User: The target is a LOG family protein from a Calditrichota bacterium.

Target sequence: MNKLKIIGVMGSGNDEHLEFSEPLGKWIAESGFHLLTGGGGSGVMQVVSKTFVETKKRSGLSLGVIPGKVENRKYKSHSGYPNPWIEVPLYTHLPFSGKKGTDPLSRNHINILSADYIVVLPGSYGTISEVELALQYNKPAVGFYKNFLLLTKMNIKIPHFNKLEEVSDYILKRIKI

Starting minibinder: MLDEKELKYFKIGVASLVSFVLDTAFDLVGMPEENRQRIKSVVHDAVLAMDEDELEALEEAMKKLFKILEEVKRRRQ

This is the structural model for those sequences.
Amino acid sequence: MNKLKIIGVMGSGNDEHLEFSEPLGKWIAESGFHLLTGGGGSGVMQVVSKTFVETKKRSGLSLGVIPGKVENRKYKSHSGYPNPWIEVPLYTHLPFSGKKGTDPLSRNHINILSADYIVVLPGSYGTISEVELALQYNKPAVGFYKNFLLLTKMNIKIPHFNKLEEVSDYILKRIKI
Amino acid sequence: MLDEKELKYFKIGVASLVSFVLDTAFDLVGMPEENRQRIKSVVHDAVLAMDEDELEALEEAMKKLFKILEEVKRRRQ
Repeated sequence: MNKLKIIGVMGSGNDEHLEFSEPLGKWIAESGFHLLTGGGGSGVMQVVSKTFVETKKRSGLSLGVIPGKVENRKYKSHSGYPNPWIEVPLYTHLPFSGKKGTDPLSRNHINILSADYIVVLPGSYGTISEVELALQYNKPAVGFYKNFLLLTKMNIKIPHFNKLEEVSDYILKRIKI
Repeated sequence: MLDEKELKYFKIGVASLVSFVLDTAFDLVGMPEENRQRIKSVVHDAVLAMDEDELEALEEAMKKLFKILEEVKRRRQ
């Protein structure tokens, strides 16, 4: 029942990449997976989470690994976290993400370790950090994009496709339900 | 202010609470045991580095998370 595999999605915190993020969120929902993101209130994380939760033929849950800090002796999630479409917010005391995403105090470690399979959309250094952690932890990852120039410039290689069907076929052949 | 021994016991108590609440979430979503152990290691190391105020805040966050998890379980039954 709750033994669904977990698909982690990472990408730009600013750009929504709707051509990829909307159909991906729907596919994850309809395919019987849990969704995992960093819980952010903009960009890819927001669109995928919203689309996933709003899909009617959905059996999984929307999970988020939430960065946070202590402020005035109280725990406080970073502004905009969790977005409203996170159903299971894994609050952390790990404040770093983004450019500091590989730092030992980054919540990205927990985010990557929680996923069974990872889908990478275009992004910036925060997304690069998450790809680096996926490789470090030997987590399977596939890109869903036409171009991710920053990733190529940094000589980081993962399989990638620009059509959802190709990503779907790639994952379903490799992930056991 | 807690002394060294009191702070050590507080850290152990908070780590146990975090582990319990995380296991509740992991059970809800079917998280594999290998992943659970690796995640708990990351969280444990973070707890060891925390001061008293951070530990208190984390304790409160875990209690809030547990209530959310119980609500999600009811809604999915």

All structures and binding effects discussed here come from computation, not experiment.

The first mutant changes the binder's valine 29 to leucine, methionine 31 to alanine and glutamate 54 to lysine. Val29 makes a backbone hydrogen bond to target His34 and lies against it and Leu63. Met31 touches target Ile6 and Ser114, and Glu54 touches target Val70 and His93. Is this worth pursuing for binding?

Reply: No, it is predicted to bind far worse, with no reliable placement on the target. Leucine may crowd a snug site while alanine leaves a gap, but the three effects can't be separated.

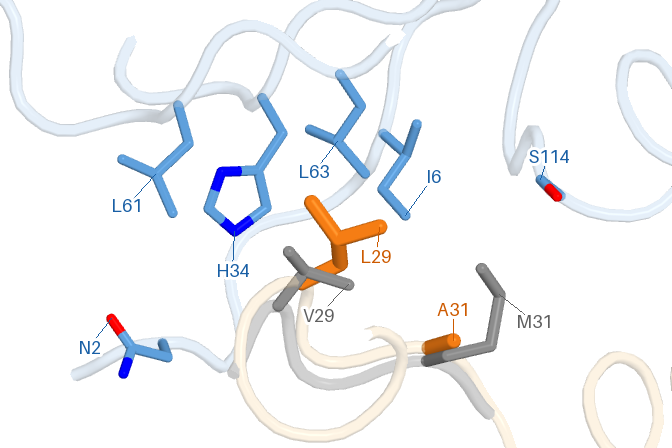
Valine 29 to leucine and methionine 31 to alanine, overlaid on the starting pose near target Ile6, His34 and Ser114 (old side chains gray, new orange, target blue). Here and below, any dashes link polar atoms that lie close in one sampled model; only those that persist from model to model count as bonds in the text.

User: The starting design remains the template, our best so far. Now take valine 29 to alanine, methionine 62 to isoleucine and leucine 65 to phenylalanine. Met62 touches target Tyr91, and Leu65 covers target Pro89, Leu90 and Tyr91. Which way does affinity shift?

Reply: Sharply downward in the prediction, and no clear binding mode emerges. Alanine may underfill the site at target His34, and the other mutations reshape a hydrophobic face.

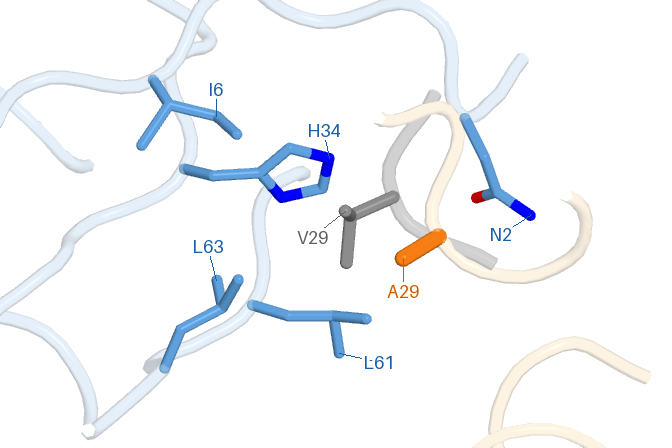
Valine 29 to alanine, overlaid on the template's pose near target His34 and Leu63.

User: Consider arginine 38 to glutamine, alanine 46 to leucine and leucine 69 to proline. Arg38 rests on target Leu113 and Tyr137, while Ala46 grazes target Leu94 and Leu69 grazes target Val88. Is affinity gained or lost?

Reply: Much of the predicted affinity is lost, and the new contacts are uncertain. Proline lacks the backbone hydrogen a helix needs, so it may disrupt the binder's third helix.

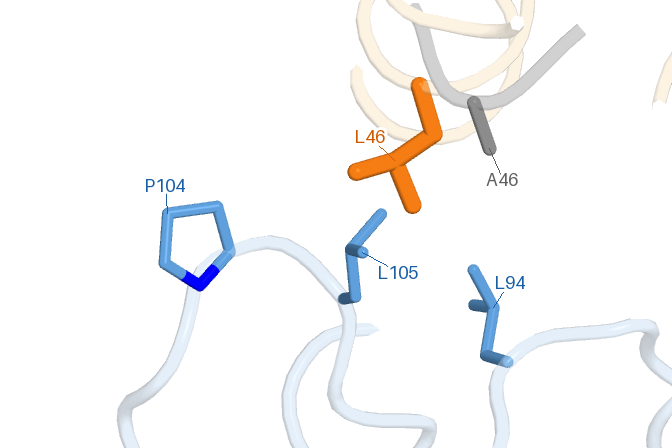
Alanine 46 to leucine, near target Leu94, Pro104 and Leu105.

User: Do methionine 50 to phenylalanine and glutamate 54 to aspartate leave the target bound more firmly? Both original residues touch target His93.

Reply: No, far less firmly as modelled, with no dependable pose. Two neighbors of that histidine change at once, but the contacts don't explain the drop.

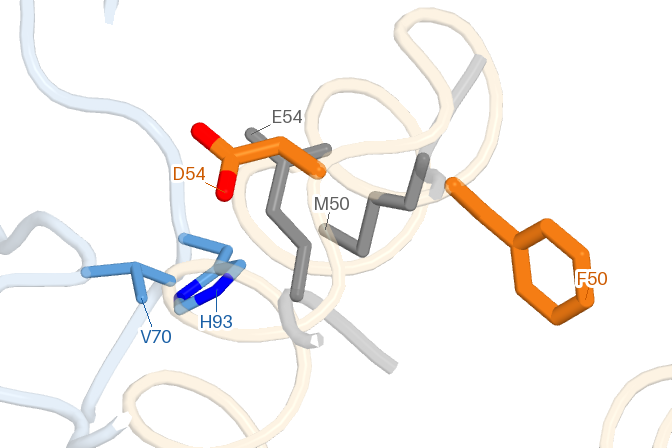
Methionine 50 to phenylalanine and glutamate 54 to aspartate, overlaid on the template's pose near target Val70 and His93.

User: Is arginine 38 to leucine with valine 43 to threonine worth pursuing? Arg38 meets target Leu113 and Tyr137, and Val43 brushes target Ile110.

Reply: No, computed binding is far worse and the placement unresolved. Leucine may lack the reach to lie along the tyrosine ring, and threonine brings a hydroxyl near a nonpolar surface.

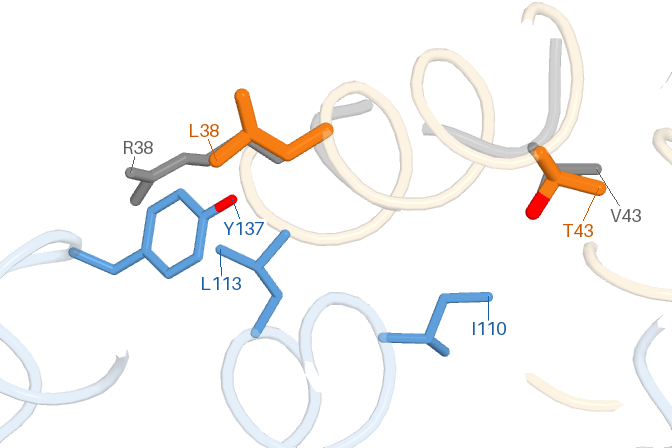
Arginine 38 to leucine and valine 43 to threonine, near target Ile110, Leu113 and Tyr137.

User: Predict the direction for valine 29 to asparagine, valine 42 to glutamate and isoleucine 68 to leucine. Val42 sits on target His109 and Ile110, and Ile68 on target Pro89.

Reply: Downward; affinity likely drops steeply, and no convincing complex appears. Both valines become polar residues, which are probably costly to bury.

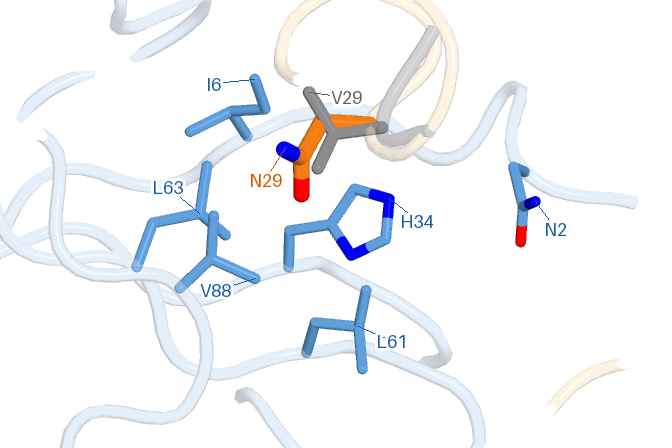
Valine 29 to asparagine, overlaid on the template's pose near target His34 and Leu63.

User: Next come arginine 38 to isoleucine, aspartate 53 to tryptophan and leucine 58 to glutamate. Asp53 forms a salt bridge with target Arg73, and Leu58 leans on target His93. Does this mutant gain or lose affinity?

Reply: It is expected to lose affinity, and its pose is uncertain. Tryptophan cannot keep the salt bridge, and glutamate puts charge at a nonpolar contact. Either could contribute, as could losing Arg38.

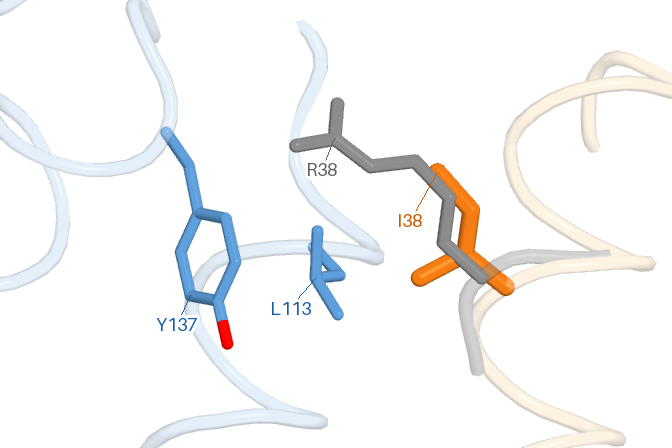
Arginine 38 to isoleucine, near target Leu113 and Tyr137.

User: I'm curious about alanine 49 to lysine, methionine 50 to phenylalanine and isoleucine 68 to valine. Ala49 has no lasting contact, Met50 touches target His93, and Ile68 touches target Pro89. Is the target held more firmly?

Reply: Yes, more firmly by prediction, so this becomes the template. Phe50 and Val68 keep the same partners, while binder Glu54, Ala57 and Met62 lose contact with target Val70, Lys74 and Tyr91, respectively. An aromatic ring may suit the histidine, but Phe50 also appears in a much weaker mutant, so the source of the gain is unclear.

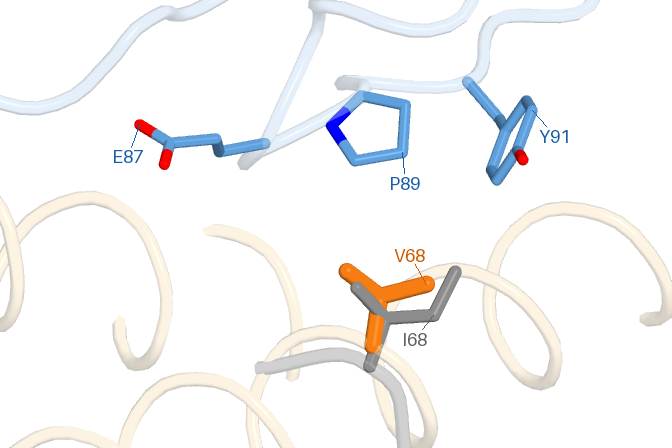
Isoleucine 68 to valine, near target Glu87, Pro89 and Tyr91.

User: On this template, is leucine 28 to lysine with arginine 38 to lysine worth pursuing? Leu28 skims target Asn2, Leu61 and Val88, and Arg38 still meets target Leu113 and Tyr137.

Reply: No, it is predicted to bind far worse and finds no settled position. Lys28 brings charge to a mostly hydrophobic patch, and Lys38 lacks arginine's flat end group, which may matter beside tyrosine.

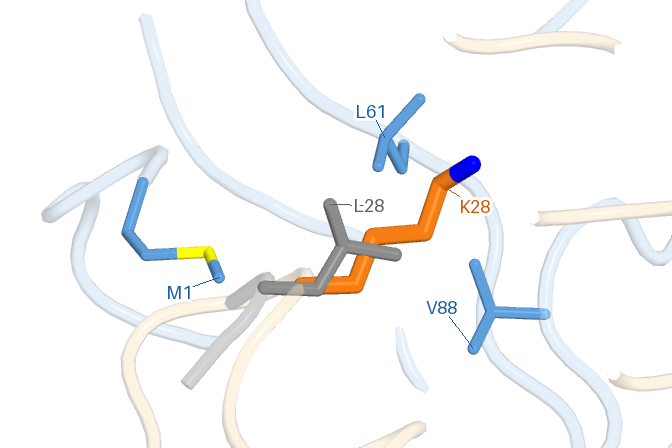
Leucine 28 to lysine, near target Leu61 and Val88.

User: Where do alanine 25 to glutamate and glutamate 60 to asparagine move affinity? Ala25 lightly touches target Leu90, and Glu60 lies against target Tyr75, hydrogen bonding to its backbone.

Reply: Far downward, the prediction says, leaving no trustworthy contacts. Asparagine may be too short for that bond, and glutamate may fit poorly beside leucine.

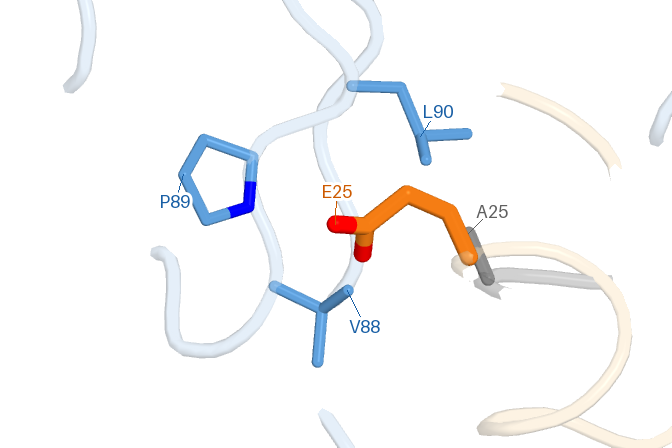
Alanine 25 to glutamate, near target Val88, Pro89 and Leu90.

User: Take glutamate 54 to aspartate and lysine 64 to arginine. Glu54 touches target His93, and Lys64 touches target Tyr91. Is that a gain or a loss?

Reply: A large predicted gain, and both mutations join the template. Asp54 hydrogen bonds to target His93, which binder Ala57 now touches too, and Arg64 spans target Tyr75 and Tyr91. The shorter acid may be better positioned, and arginine offers the rings a broad face. Yet Asp54 with Phe50 fares poorly on the starting design, so context seems to matter.

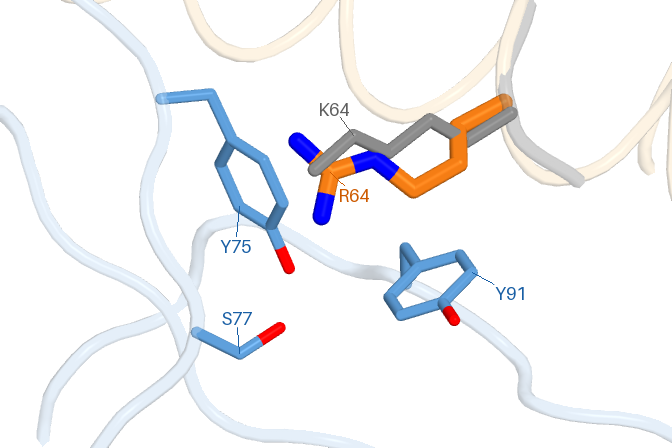
Lysine 64 to arginine, near target Tyr75, Ser77 and Tyr91.

User: Do histidine 44 to asparagine and phenylalanine 66 to glutamate give a firmer hold? Neither original residue consistently reaches the target.

Reply: No, the modelled hold is about as firm, and the template stays. The replacements make no steady contact either, which probably explains the tolerance.

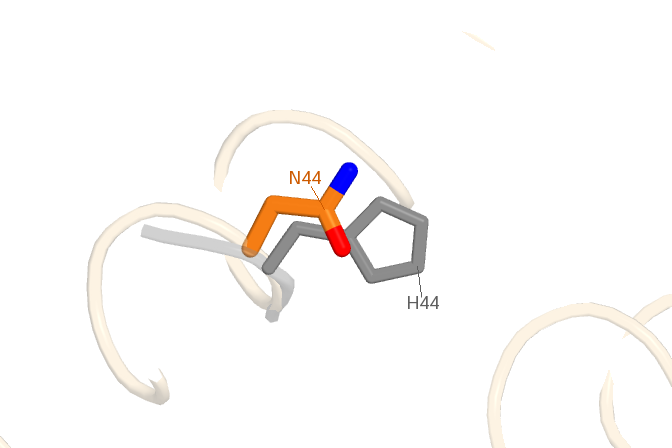
Histidine 44 to asparagine, with no target residue close enough to draw.

User: Is valine 42 to alanine with aspartate 53 to glutamate worth following up? Val42 touches target His109, and Asp53 pairs with target Arg73.

Reply: No, expected binding is far worse, without a well-defined complex. Alanine offers less packing surface, and the longer acid may misalign the salt bridge despite keeping its charge.

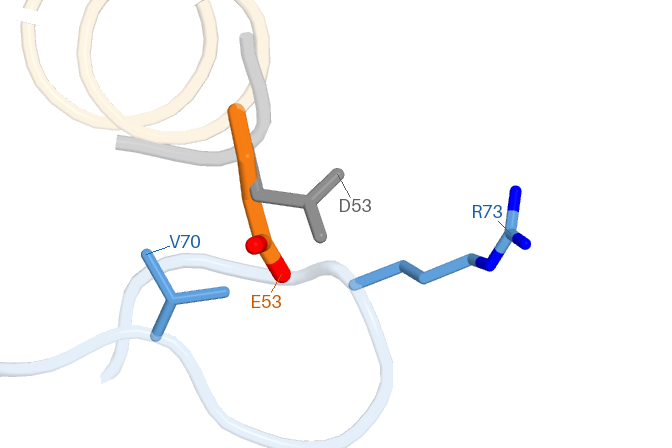
Aspartate 53 to glutamate, near target Val70 and Arg73.

User: Predict the shift for aspartate 27 to threonine, leucine 28 to lysine and valine 43 to isoleucine. Asp27 has no stable target partner, Leu28 rests on target Leu61, and Val43 just reaches target Ile110.

Reply: Affinity likely falls a long way, and the placement is unreliable. Lys28 again accompanies a loss, suggesting that charge is unwelcome there, though it is never tested alone.

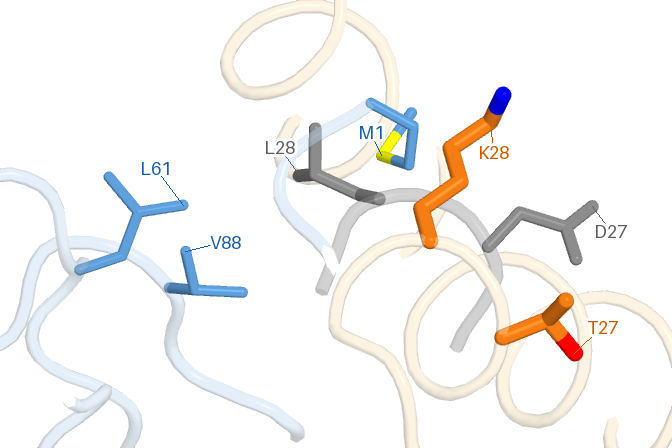
Leucine 28 to lysine and aspartate 27 to threonine, near target Leu61 and Val88.

User: Does affinity gain or lose from valine 29 to phenylalanine, arginine 38 to serine and aspartate 54 to asparagine? Val29 touches target His34 and Leu63, and Asp54 bonds to target His93. Arg38 keeps its packing but lies near the target's likewise positive Lys139.

Reply: It loses heavily in the prediction, with no credible pose. Any relief of charge repulsion seems outweighed, perhaps by crowding from phenylalanine or by the packing that serine gives up.

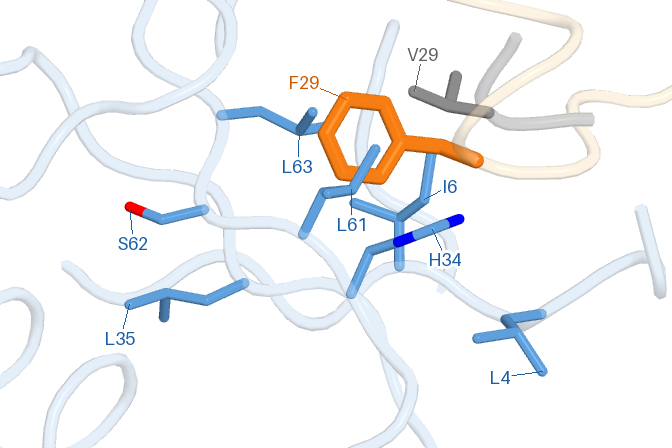
Valine 29 to phenylalanine, overlaid on the template's pose near target Ile6, His34 and Leu63.

User: Would arginine 38 to leucine, alanine 61 to glutamine and leucine 69 to alanine make binding firmer? Ala61 nestles against target Tyr75 and Tyr91, and Leu69 grazes target Val88.

Reply: No, computed binding is far weaker, and the contacts can't be assigned. Glutamine may be too large for the space by the tyrosines, and Arg38 is again lost.

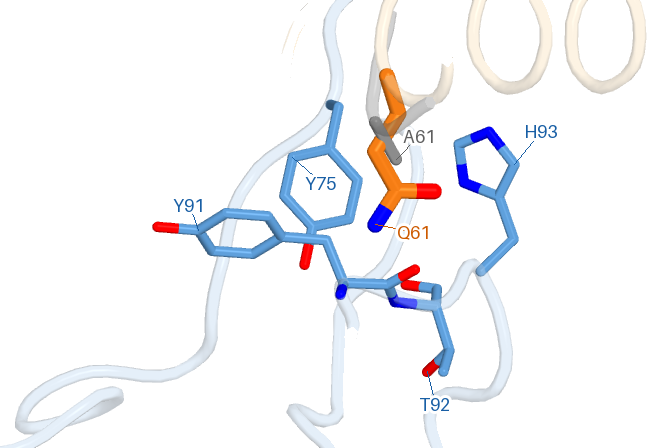
Alanine 61 to glutamine, near target Tyr75, Tyr91 and His93.

User: Is methionine 31 to threonine with aspartate 54 to arginine worth pursuing? Met31 touches target Ile6 and Ser114, and Asp54 hydrogen bonds to target His93.

Reply: No, it is predicted to bind far worse, in no definite orientation. Threonine may fall short of methionine's partners, and a long, positive arginine probably cannot reproduce aspartate's bond.

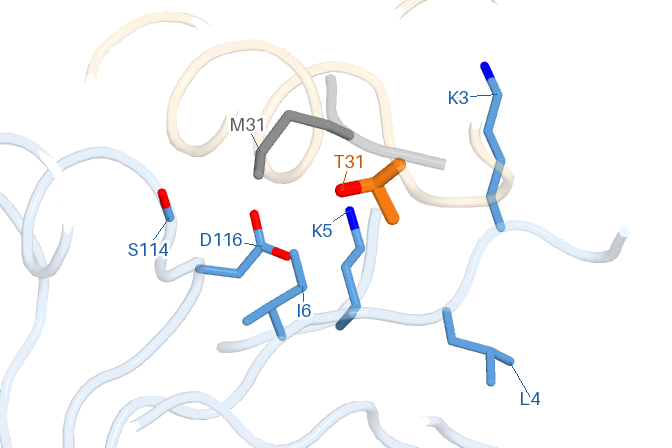
Methionine 31 to threonine, overlaid on the template's pose near target Ile6 and Ser114.

User: Which design is best overall?

Reply: It carries alanine 49 to lysine, methionine 50 to phenylalanine, glutamate 54 to aspartate, lysine 64 to arginine and isoleucine 68 to valine, and is predicted to bind far better than the start.

Its sequence: MLDEKELKYFKIGVASLVSFVLDTAFDLVGMPEENRQRIKSVVHDAVLKFDEDDLEALEEAMKRLFKVLEEVKRRRQ

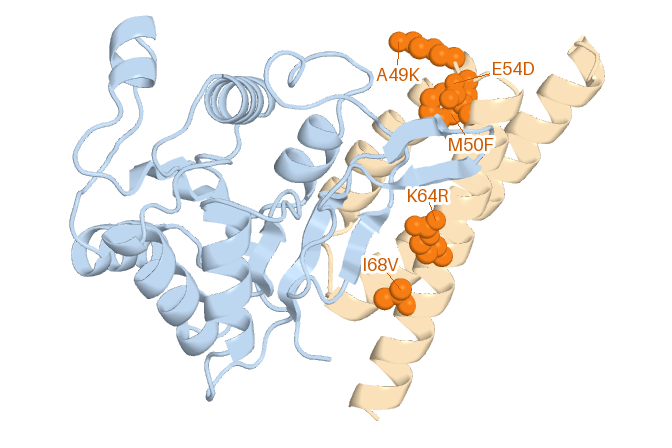
The final complex, with the target pale blue, the binder pale orange and the mutated side chains as orange spheres.

User: What does this target want from a binder?

Reply: The mutations all come in groups, so preferences at single positions are inferences. The predictions favor hydrophobic side chains of matching size: Leu28 on target Leu61, Val29 on target His34 and Leu63, Met31 on target Ile6, Ile39 on target Ile110 and Leu113, and Val42 on target His109. They also favor keeping Arg38 along target Tyr137, while Asn35 hydrogen bonds to target Lys139 and the backbone of target Leu113.

Around target His93, the favored binder offers aromatic Phe50, nonpolar Leu58 and the short acid Asp54. Its Asp53 and Glu56 pair with target Arg73. Small Ala61 and long Arg64 share target Tyr75 and Tyr91, and Leu65 and Val68 cover target Leu90 and Pro89.

The predictions argue against charge at binder positions 28 and 42, resizing Val29, shortening Met31, replacing Arg38, a positive residue at 54, bulk at 61 and proline in the third helix.